User: How can a helical minibinder grip a surface where greasy side chains lie among charged groups and exposed backbone, both of which must give up water to be buried? The target is small ribosomal subunit protein uS10 from Lachnoclostridium phytofermentans.

Target sequence: MANQVMRITLKAYDHHLIDASAGKIIETVKKTGSKVSGPVPLPTKKEIVTVLRAVHKYKDSREQFEQRTHKRLIDIIAPTQKTVDALSRLEMPAGVYIDIKMKAK

Starting binder: SSDEEAEAGIEQLLEAAQSFVEEEEADEGGDVSASRRRFRRKILRSFLMYAWEIASSTSRAKQLELKEEEVEDFIQRGDFAALLRRLQAFLAQ

The two are predicted to dock like this:
């Protein structure tokens, strides 16, 4: 693992949720003695969702909702086996999407 | 780095992956939460994908006989044990 970086990308609509999840990962990594970089906030994806209200009896109405996808990047530099084992036991809430990639430094 | 360093890296990744495969097999039909399995599976996937990437960059890559599409298919089906064994066989050659 000495030449590897574990890159964790988190995405969520709820910024409280993603920050709590990122904090748990970072705490776990530091507690097990591995070096961590981040969390780096990546650009938030903003999406406008238009909903037509079919049951509104006076006239068509359109409501616009803004959905923001928050993103965080965490790099774990040369993770030890102890760190990997601890991470494997973490539980992440359903509202957080997780992508993990191993990379060379 | 040399092929020897690359293969040592693969061995470390596969050793870590082996314990995760055993946990996945033990958890089938168990009561371990889906959220815990989801994170663990992402880690396992990342180890196997990277081990394959390293193996593909060595001078022995032709002996691997495992294309990226095949690796992704193993992962999609959840057959991590088979993928792990293919990569272990590559090291043993």
């Amino acid at each position: 693992m000495a030449n590897q970086v574990m890159r964790i990308t988190l995405k969520a609509y709820d910024h409280h949720l993603i920050d709590a999840s990122a904090g748990k990962i970072i705490e776990t990594v530091k507690k097990t003695g591995s070096k961590v970089s981040g969390p780096v906030p990546l650009p938030t994806k903003k999406e406008i969702v238009t909903v037509l209200r079919a049951v509104h009896k006076y006239k068509d109405s359109r409501e616009q909702f803004e959905q923001r996808t928050h993103k965080r990047l965490i790099d774990i530099i040369a993770p030890t086996q102890k760190t990997v084992d601890a991470l494997s036991r973490l539980e992440m809430p359903a509202g957080v999407y997780i992508d993990i990639k191993m990379k060379a430094k | 780095s040399s092929d020897e360093e690359a293969e040592a890296g693969i061995e470390q990744l596969l050793e870590a992956a082996q314990s995760f495969v055993e946990e996945e097999e033990a958890d089938e039909g168990g009561d371990v939460s889906a959220s815990r399995r989801r994170f663990r599976r992402k880690i396992l996937r990342s180890f196997l994908m990277y081990a394959w990437e390293i193996a593909s960059s060595t001078s022995r890559a032709k002996q691997l006989e495992l294309k990226e599409e095949e690796v992704e298919d193993f992962i999609q089906r959840g057959d991590f044990a088979a993928l792990l064994r293919r990569l272990q066989a590559f090291l043993a050659q």

Reply: It has to cover nonpolar surface while leaving polar groups with partners or solvent. The structures and binding outcomes here are computational estimates, and none has been measured. Each step is compared with the parent sequence, the best design up to that point. Substitutions are always in the binder.

User: Binder Q12 and E23, in helix 1, only graze target M1 and S88, respectively. What do Q12I and E23Q do?

Reply: Computed binding holds steady, and the parent sequence stays. Both new side chains remain at the fringe, which probably explains the indifference.

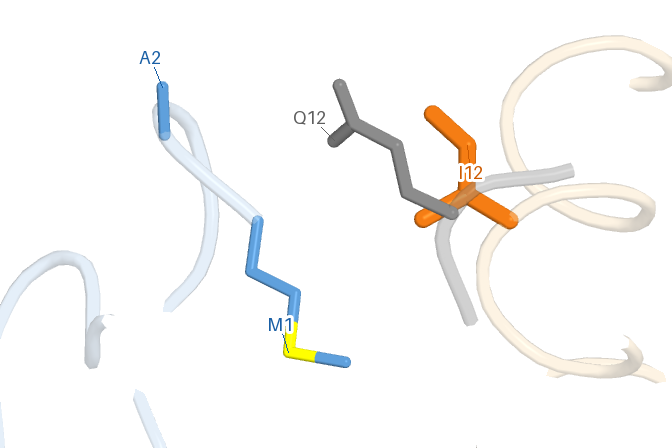
Q12I near target M1 and A2, with the old side chain gray, the new one orange and target residues blue. Dashes in these pictures mark polar contacts in a single prediction; the text counts only contacts that most of the models share.

User: In helix 2, binder F39 nestles among target I25, L87, L90, M92, I98 and I100. What about F39R?

Reply: It ranks far worse. Arginine touches target M92 and hydrogen-bonds to the L90 backbone but leaves most of the patch uncovered. A charged group likely suits this hydrophobic surface poorly.

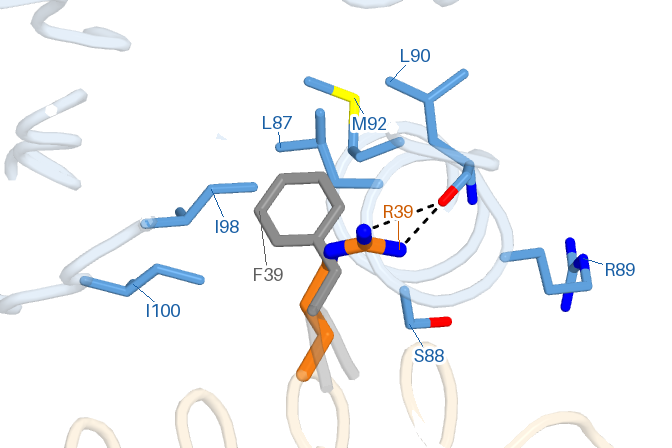
F39R with target L87, L90, M92, I98 and I100.

User: Binder R36 lies against target R89 and E91, R38 hydrogen-bonds to the target backbone at M92, P93 and V96, and K42 bonds to the target I98 backbone and touches I100. How do R36D, R38I and K42I fare?

Reply: Computed binding goes down. The aspartate sits by negatively charged target E91, binder I38 has no lasting contact, and I42 rests on target I98, D99 and I100. Repulsion and lost hydrogen bonds may both contribute.

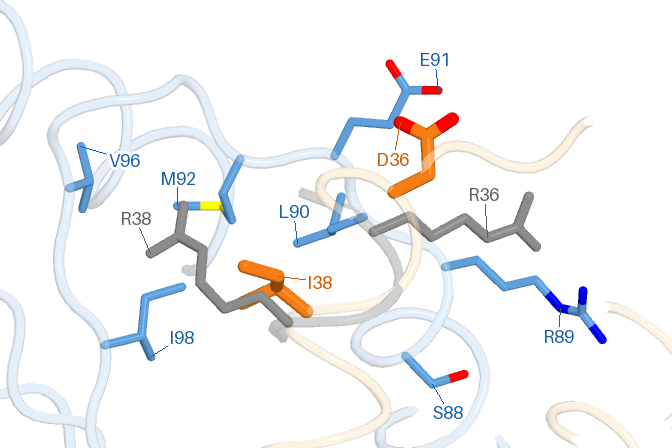
R36D and R38I with target R89, E91, M92 and V96.

User: Binder F20 covers target V84 and S88, while Y50 meets target Q4, M102 and K103 and bonds to the A104 backbone. What follows from F20Q with Y50L?

Reply: The pair ranks about level and is not kept. Leucine retains only target M102, while glutamine hydrogen-bonds to target D85 and S88, so a gain may offset a loss.

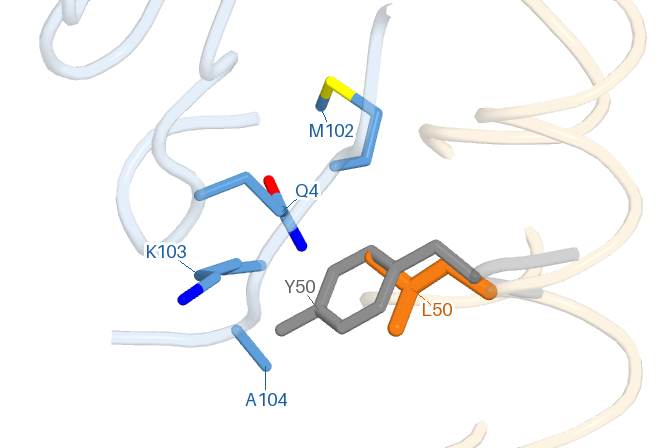
Y50L with target Q4, M102, K103 and A104.

User: And Y50E alone, replacing that same tyrosine?

Reply: It underperforms in silico. Glutamate also touches only target M102, and its charged end is probably a poor replacement for a ring lying along the strand.

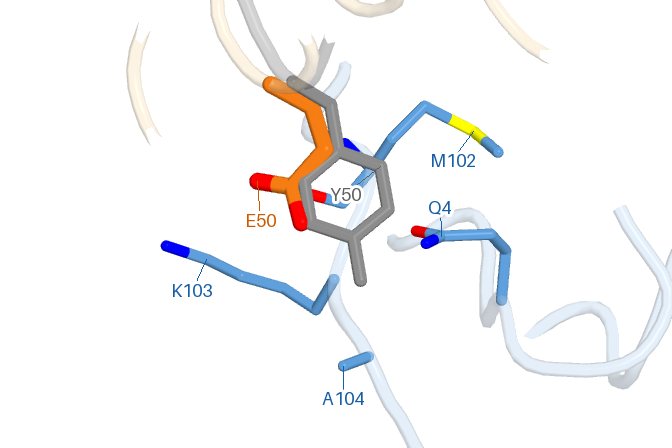
Y50E with target Q4, M102, K103 and A104.

User: Binder Q12 skims target M1, F39 occupies the hydrophobic patch, and R40 touches target S88. What about Q12R, F39I and R40Y?

Reply: The ranking hardly moves, so the parent sequence stays. Binder R12 and Y40 keep the same neighbors, and I39 meets target L90, E91 and M92. In this combination, a ring at 39 seems dispensable.

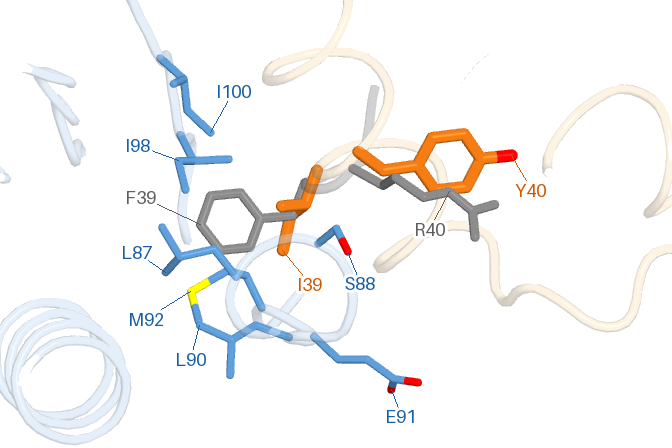
F39I and R40Y with target S88, L90, E91 and M92.

User: Binder S46, in helix 2, sits against target I100 and K101. What does S46L do?

Reply: Computed binding drops sharply. No reliable bound arrangement emerges, so there are no new contacts to interpret. Leucine may be too large for the gap between helix and strand.

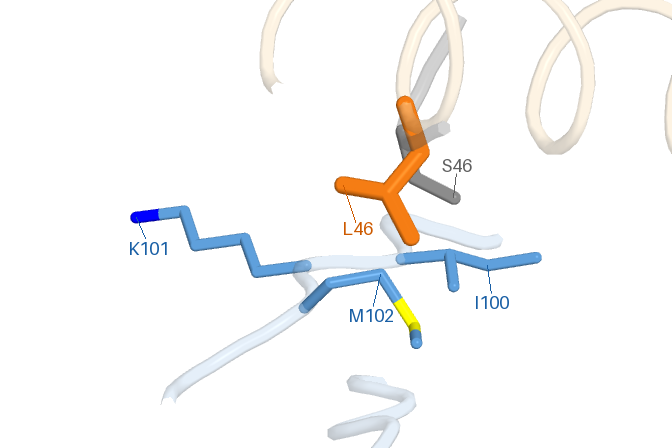
S46L with target I100, K101 and M102.

User: Binder G9, in helix 1, just brushes target Q4. What about G9S?

Reply: It ranks better, and G9S enters the parent sequence. Serine still scarcely reaches target Q4, so contacts do not explain the gain. Replacing a flexible glycine might steady the helix.

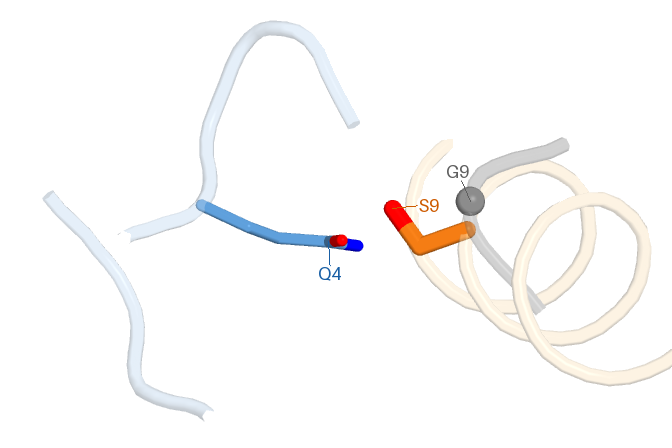
G9S beside target Q4.

User: Binder A16 grazes target M1 and Q81, F39 sits in the hydrophobic patch, and binder R85, in helix 4, has no stable target contact. How do A16F, F39M and R85A fare?

Reply: They outperform the parent sequence in silico, and all three carry forward. F16 spreads over target M1, T80, Q81 and V84, M39 touches target S88 and M92, and A85 remains without a partner. Binder R36 gains a salt bridge to target E91, while R38 loses its backbone bonds. Added burial at 16 is plausible as a cause, but no substitution is isolated.

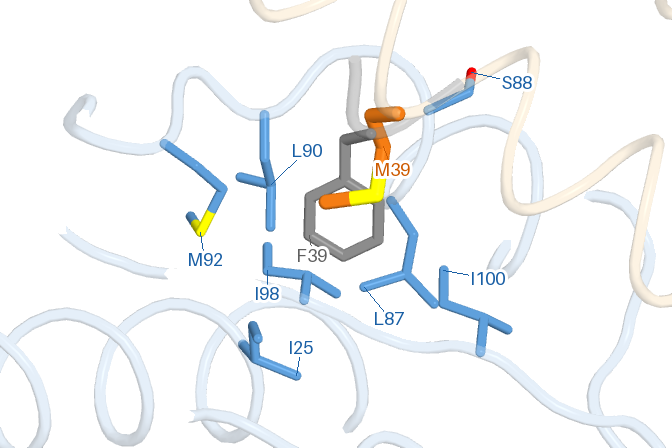
F39M with target L87, S88, M92, I98 and I100.

User: Binder S19 hydrogen-bonds to target Q81, and S46 still faces target I100 and K101. What about S19H with S46K?

Reply: This variant ranks far worse. Histidine bonds to target D85 and lysine forms a salt bridge with target D99, yet binder F16 loses target M1 and V84. The larger residues may shift the binder at the expense of packing.

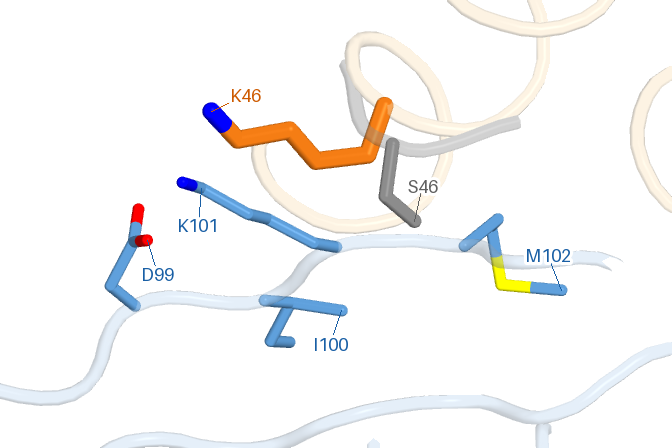
S46K with target D99, I100 and K101.

User: Binder Y50 still reaches target Q4, M102, K103 and A104. What happens with Y50V?

Reply: Computed binding falls steeply. Valine keeps only target M102. So does the leucine tolerated alongside F20Q, which suggests that valine's shorter reach or weaker preference for helices also matters.

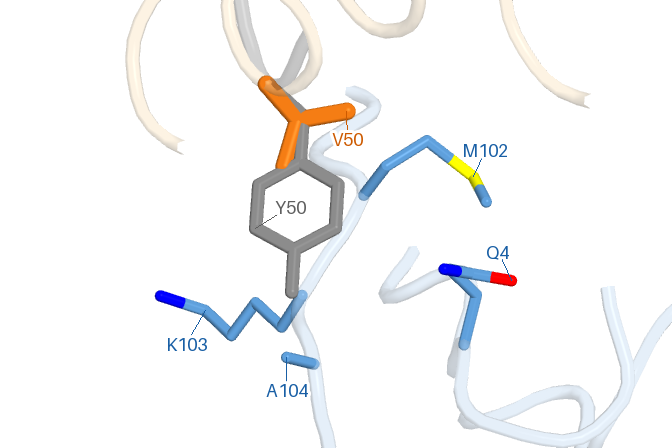
Y50V with target Q4, M102, K103 and A104.

User: Binder F20 touches target V84 and S88, R36 engages target R89 and E91, and K42 holds the target I98 backbone and I100. What about F20V, R36Y and K42L?

Reply: They rank about the same and are not adopted. V20 keeps target S88, Y36 has no steady partner, and L42 lies on target I98 and I100. The lost polar bonds appear dispensable or compensated, perhaps by a new one between binder S19 and target D85.

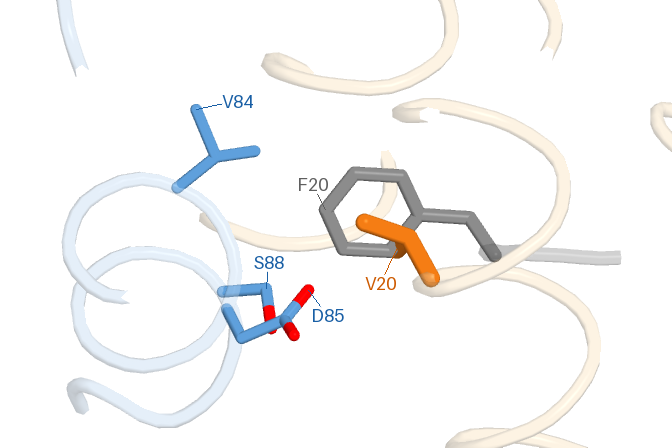
F20V with target V84, D85 and S88.

User: Binder F16 covers target M1, T80, Q81 and V84. What does F16L do?

Reply: Computed binding is essentially unchanged, and F16 stays. Leucine touches only target Q81, which cautions against crediting the ring's broad contacts for the earlier gain.

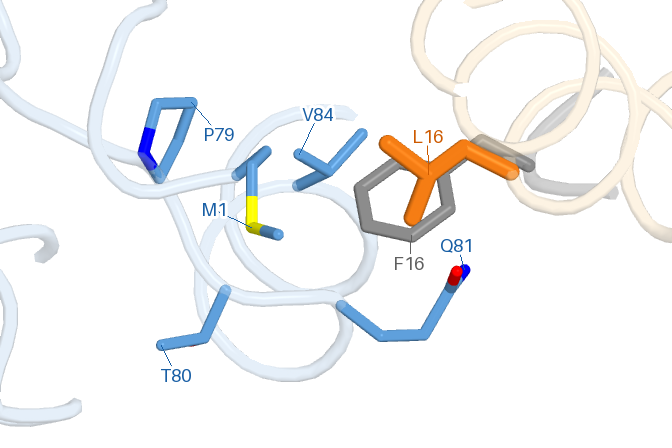
F16L with target M1, T80, Q81 and V84.

User: Binder L13 touches target M1, R36 engages target R89 and E91, and M39 meets target S88 and M92. How about L13I, R36Y and M39V?

Reply: They underperform in silico by a wide margin. I13 keeps target M1, Y36 lies on target S88 and R89, and V39 retains only target S88. R36Y is tolerated in another combination, so suspicion leans toward the other two. Both branch near the backbone and may disturb helix packing, although the earlier F39I variant tolerates such branching.

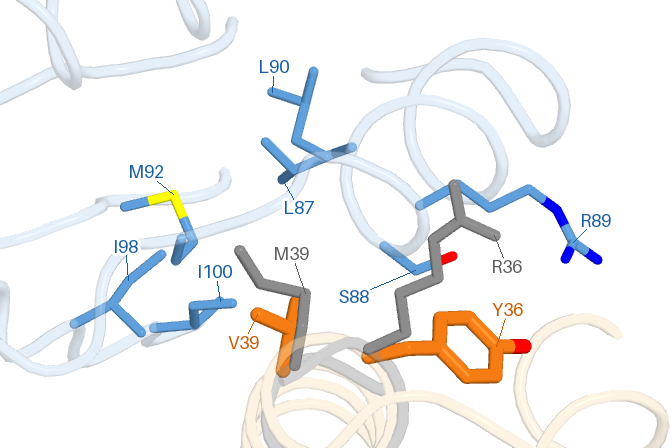
M39V and R36Y with target S88, R89 and M92.

User: Binder S19 bonds to target Q81, while S35, in helix 2, touches target E91 and bonds to the M92 backbone. What about S19H with S35W?

Reply: The pair ranks worse. Histidine again bonds to target D85, and tryptophan covers target L90, E91, M92 and I98, bonding to the L90 backbone. Binder R36 loses its hold on target R89, so the added bulk may displace useful interactions. Either substitution could be responsible.

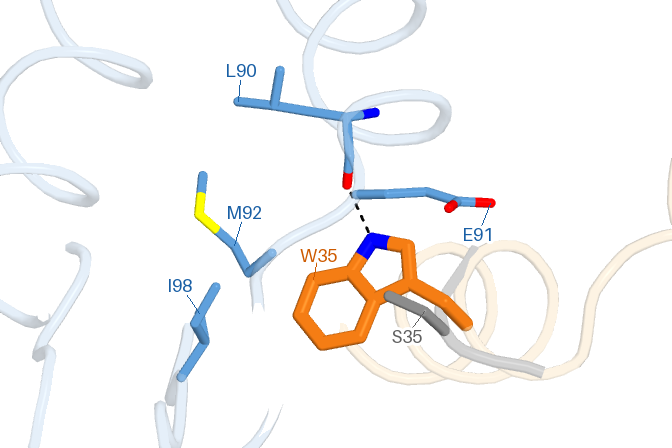
S35W with target L90, E91, M92 and I98.

User: With binder S19 bonded to target Q81, and K42 bonded to the target I98 backbone beside I100, what do S19Y and K42M do?

Reply: Computed binding dips slightly. Tyrosine rests on target Q81 and methionine on target D99 and I100, without either hydrogen bond. That loss, or reduced packing by binder F16 and F20, could account for it.

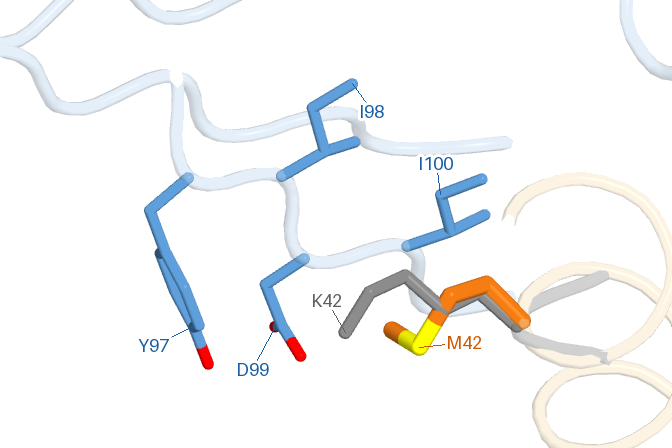
K42M with target I98, D99 and I100.

User: Binder S33, in a loop, hydrogen-bonds to target E91, and R36 touches target R89 and forms a salt bridge with E91. What about S33R with R36E?

Reply: It is roughly a tie, and the parent sequence stands. R33 now pairs with target E91, while E36 lies against target R89. Relocating the positive charge apparently preserves the interaction.

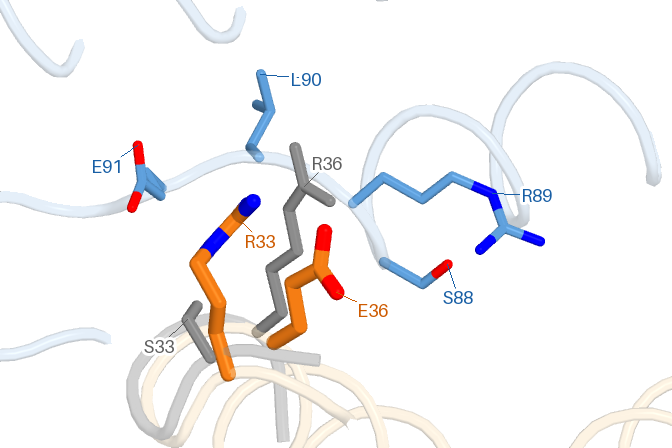
R36E and S33R with target R89 and E91.

User: Binder F20 lies on target V84 and S88, and S46 on target I100 and K101. How do F20L and S46A fare?

Reply: Computed binding goes up, and both join the parent sequence. Leucine keeps target V84, and alanine keeps both of serine's neighbors. Binder M39 now reaches target L87 and I100, and E23 bonds to target S88. A small, helix-favoring alanine plausibly suits the close approach, though its effect cannot be separated from leucine's.

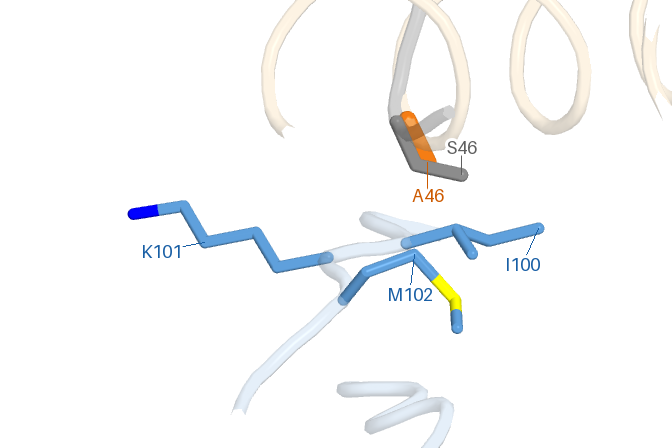
S46A with target I100, K101 and M102.

User: Binder Y50 now touches target M102 and K103 and bonds to the A104 backbone. What does Y50F do?

Reply: The ranking stays level, and tyrosine is retained. Phenylalanine lies along all three target residues without the hydrogen bond, suggesting that the ring matters more than its hydroxyl.

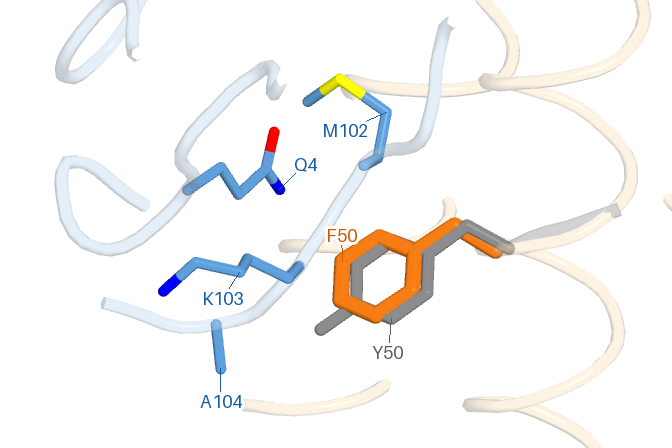
Y50F with target M102, K103 and A104.

User: Which design ranks best overall?

Reply: The one carrying G9S, A16F, F20L, F39M, S46A and R85A. It ranks far better than the start, and its interface is predicted with confidence.

Its sequence is: SSDEEAEASIEQLLEFAQSLVEEEEADEGGDVSASRRRMRRKILRAFLMYAWEIASSTSRAKQLELKEEEVEDFIQRGDFAALLARLQAFLAQ

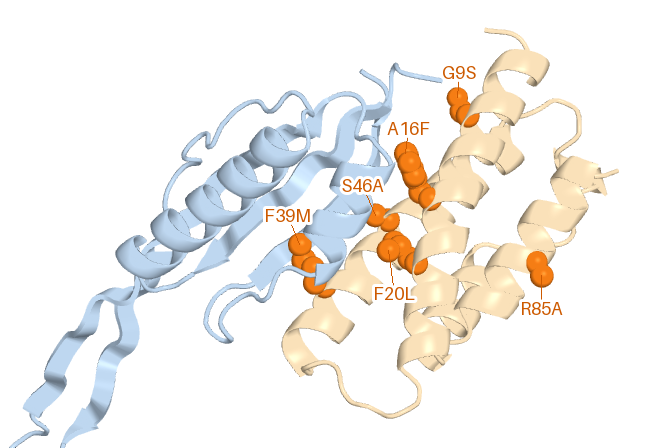
The whole final complex, with the target pale blue, the binder pale orange and side chains that differ from the start as orange spheres.

User: What does this target want from a binder?

Reply: The predictions favor a largely nonpolar face on helix 2. Binder M39 and I43 meet the patch around target L87, with methionine reaching I98 and I100, and binder F47 covers target M6, V84 and M102. Position 39 accepts phenylalanine, methionine or isoleucine in the combinations seen. Position 46 does best small, as alanine or serine, and position 50 suits an aromatic ring along target M102 and K103.

On helix 1, they favor serine over glycine at 9, phenylalanine or leucine at 16, and a small polar residue at 19 facing target Q81, while 20 is more permissive. At the rim, binder S33, S35 and R36 surround target E91 and K42 bonds to the target I98 backbone, although several of these contacts can be traded.

The predictions argue against arginine at 39, bulk at 46, and valine or glutamate at 50. Valine at 39 and large residues at 19 or 35 are also suspect, though seen only alongside other substitutions. An added salt bridge or hydrogen bond is no assurance of better computed binding if it costs existing packing.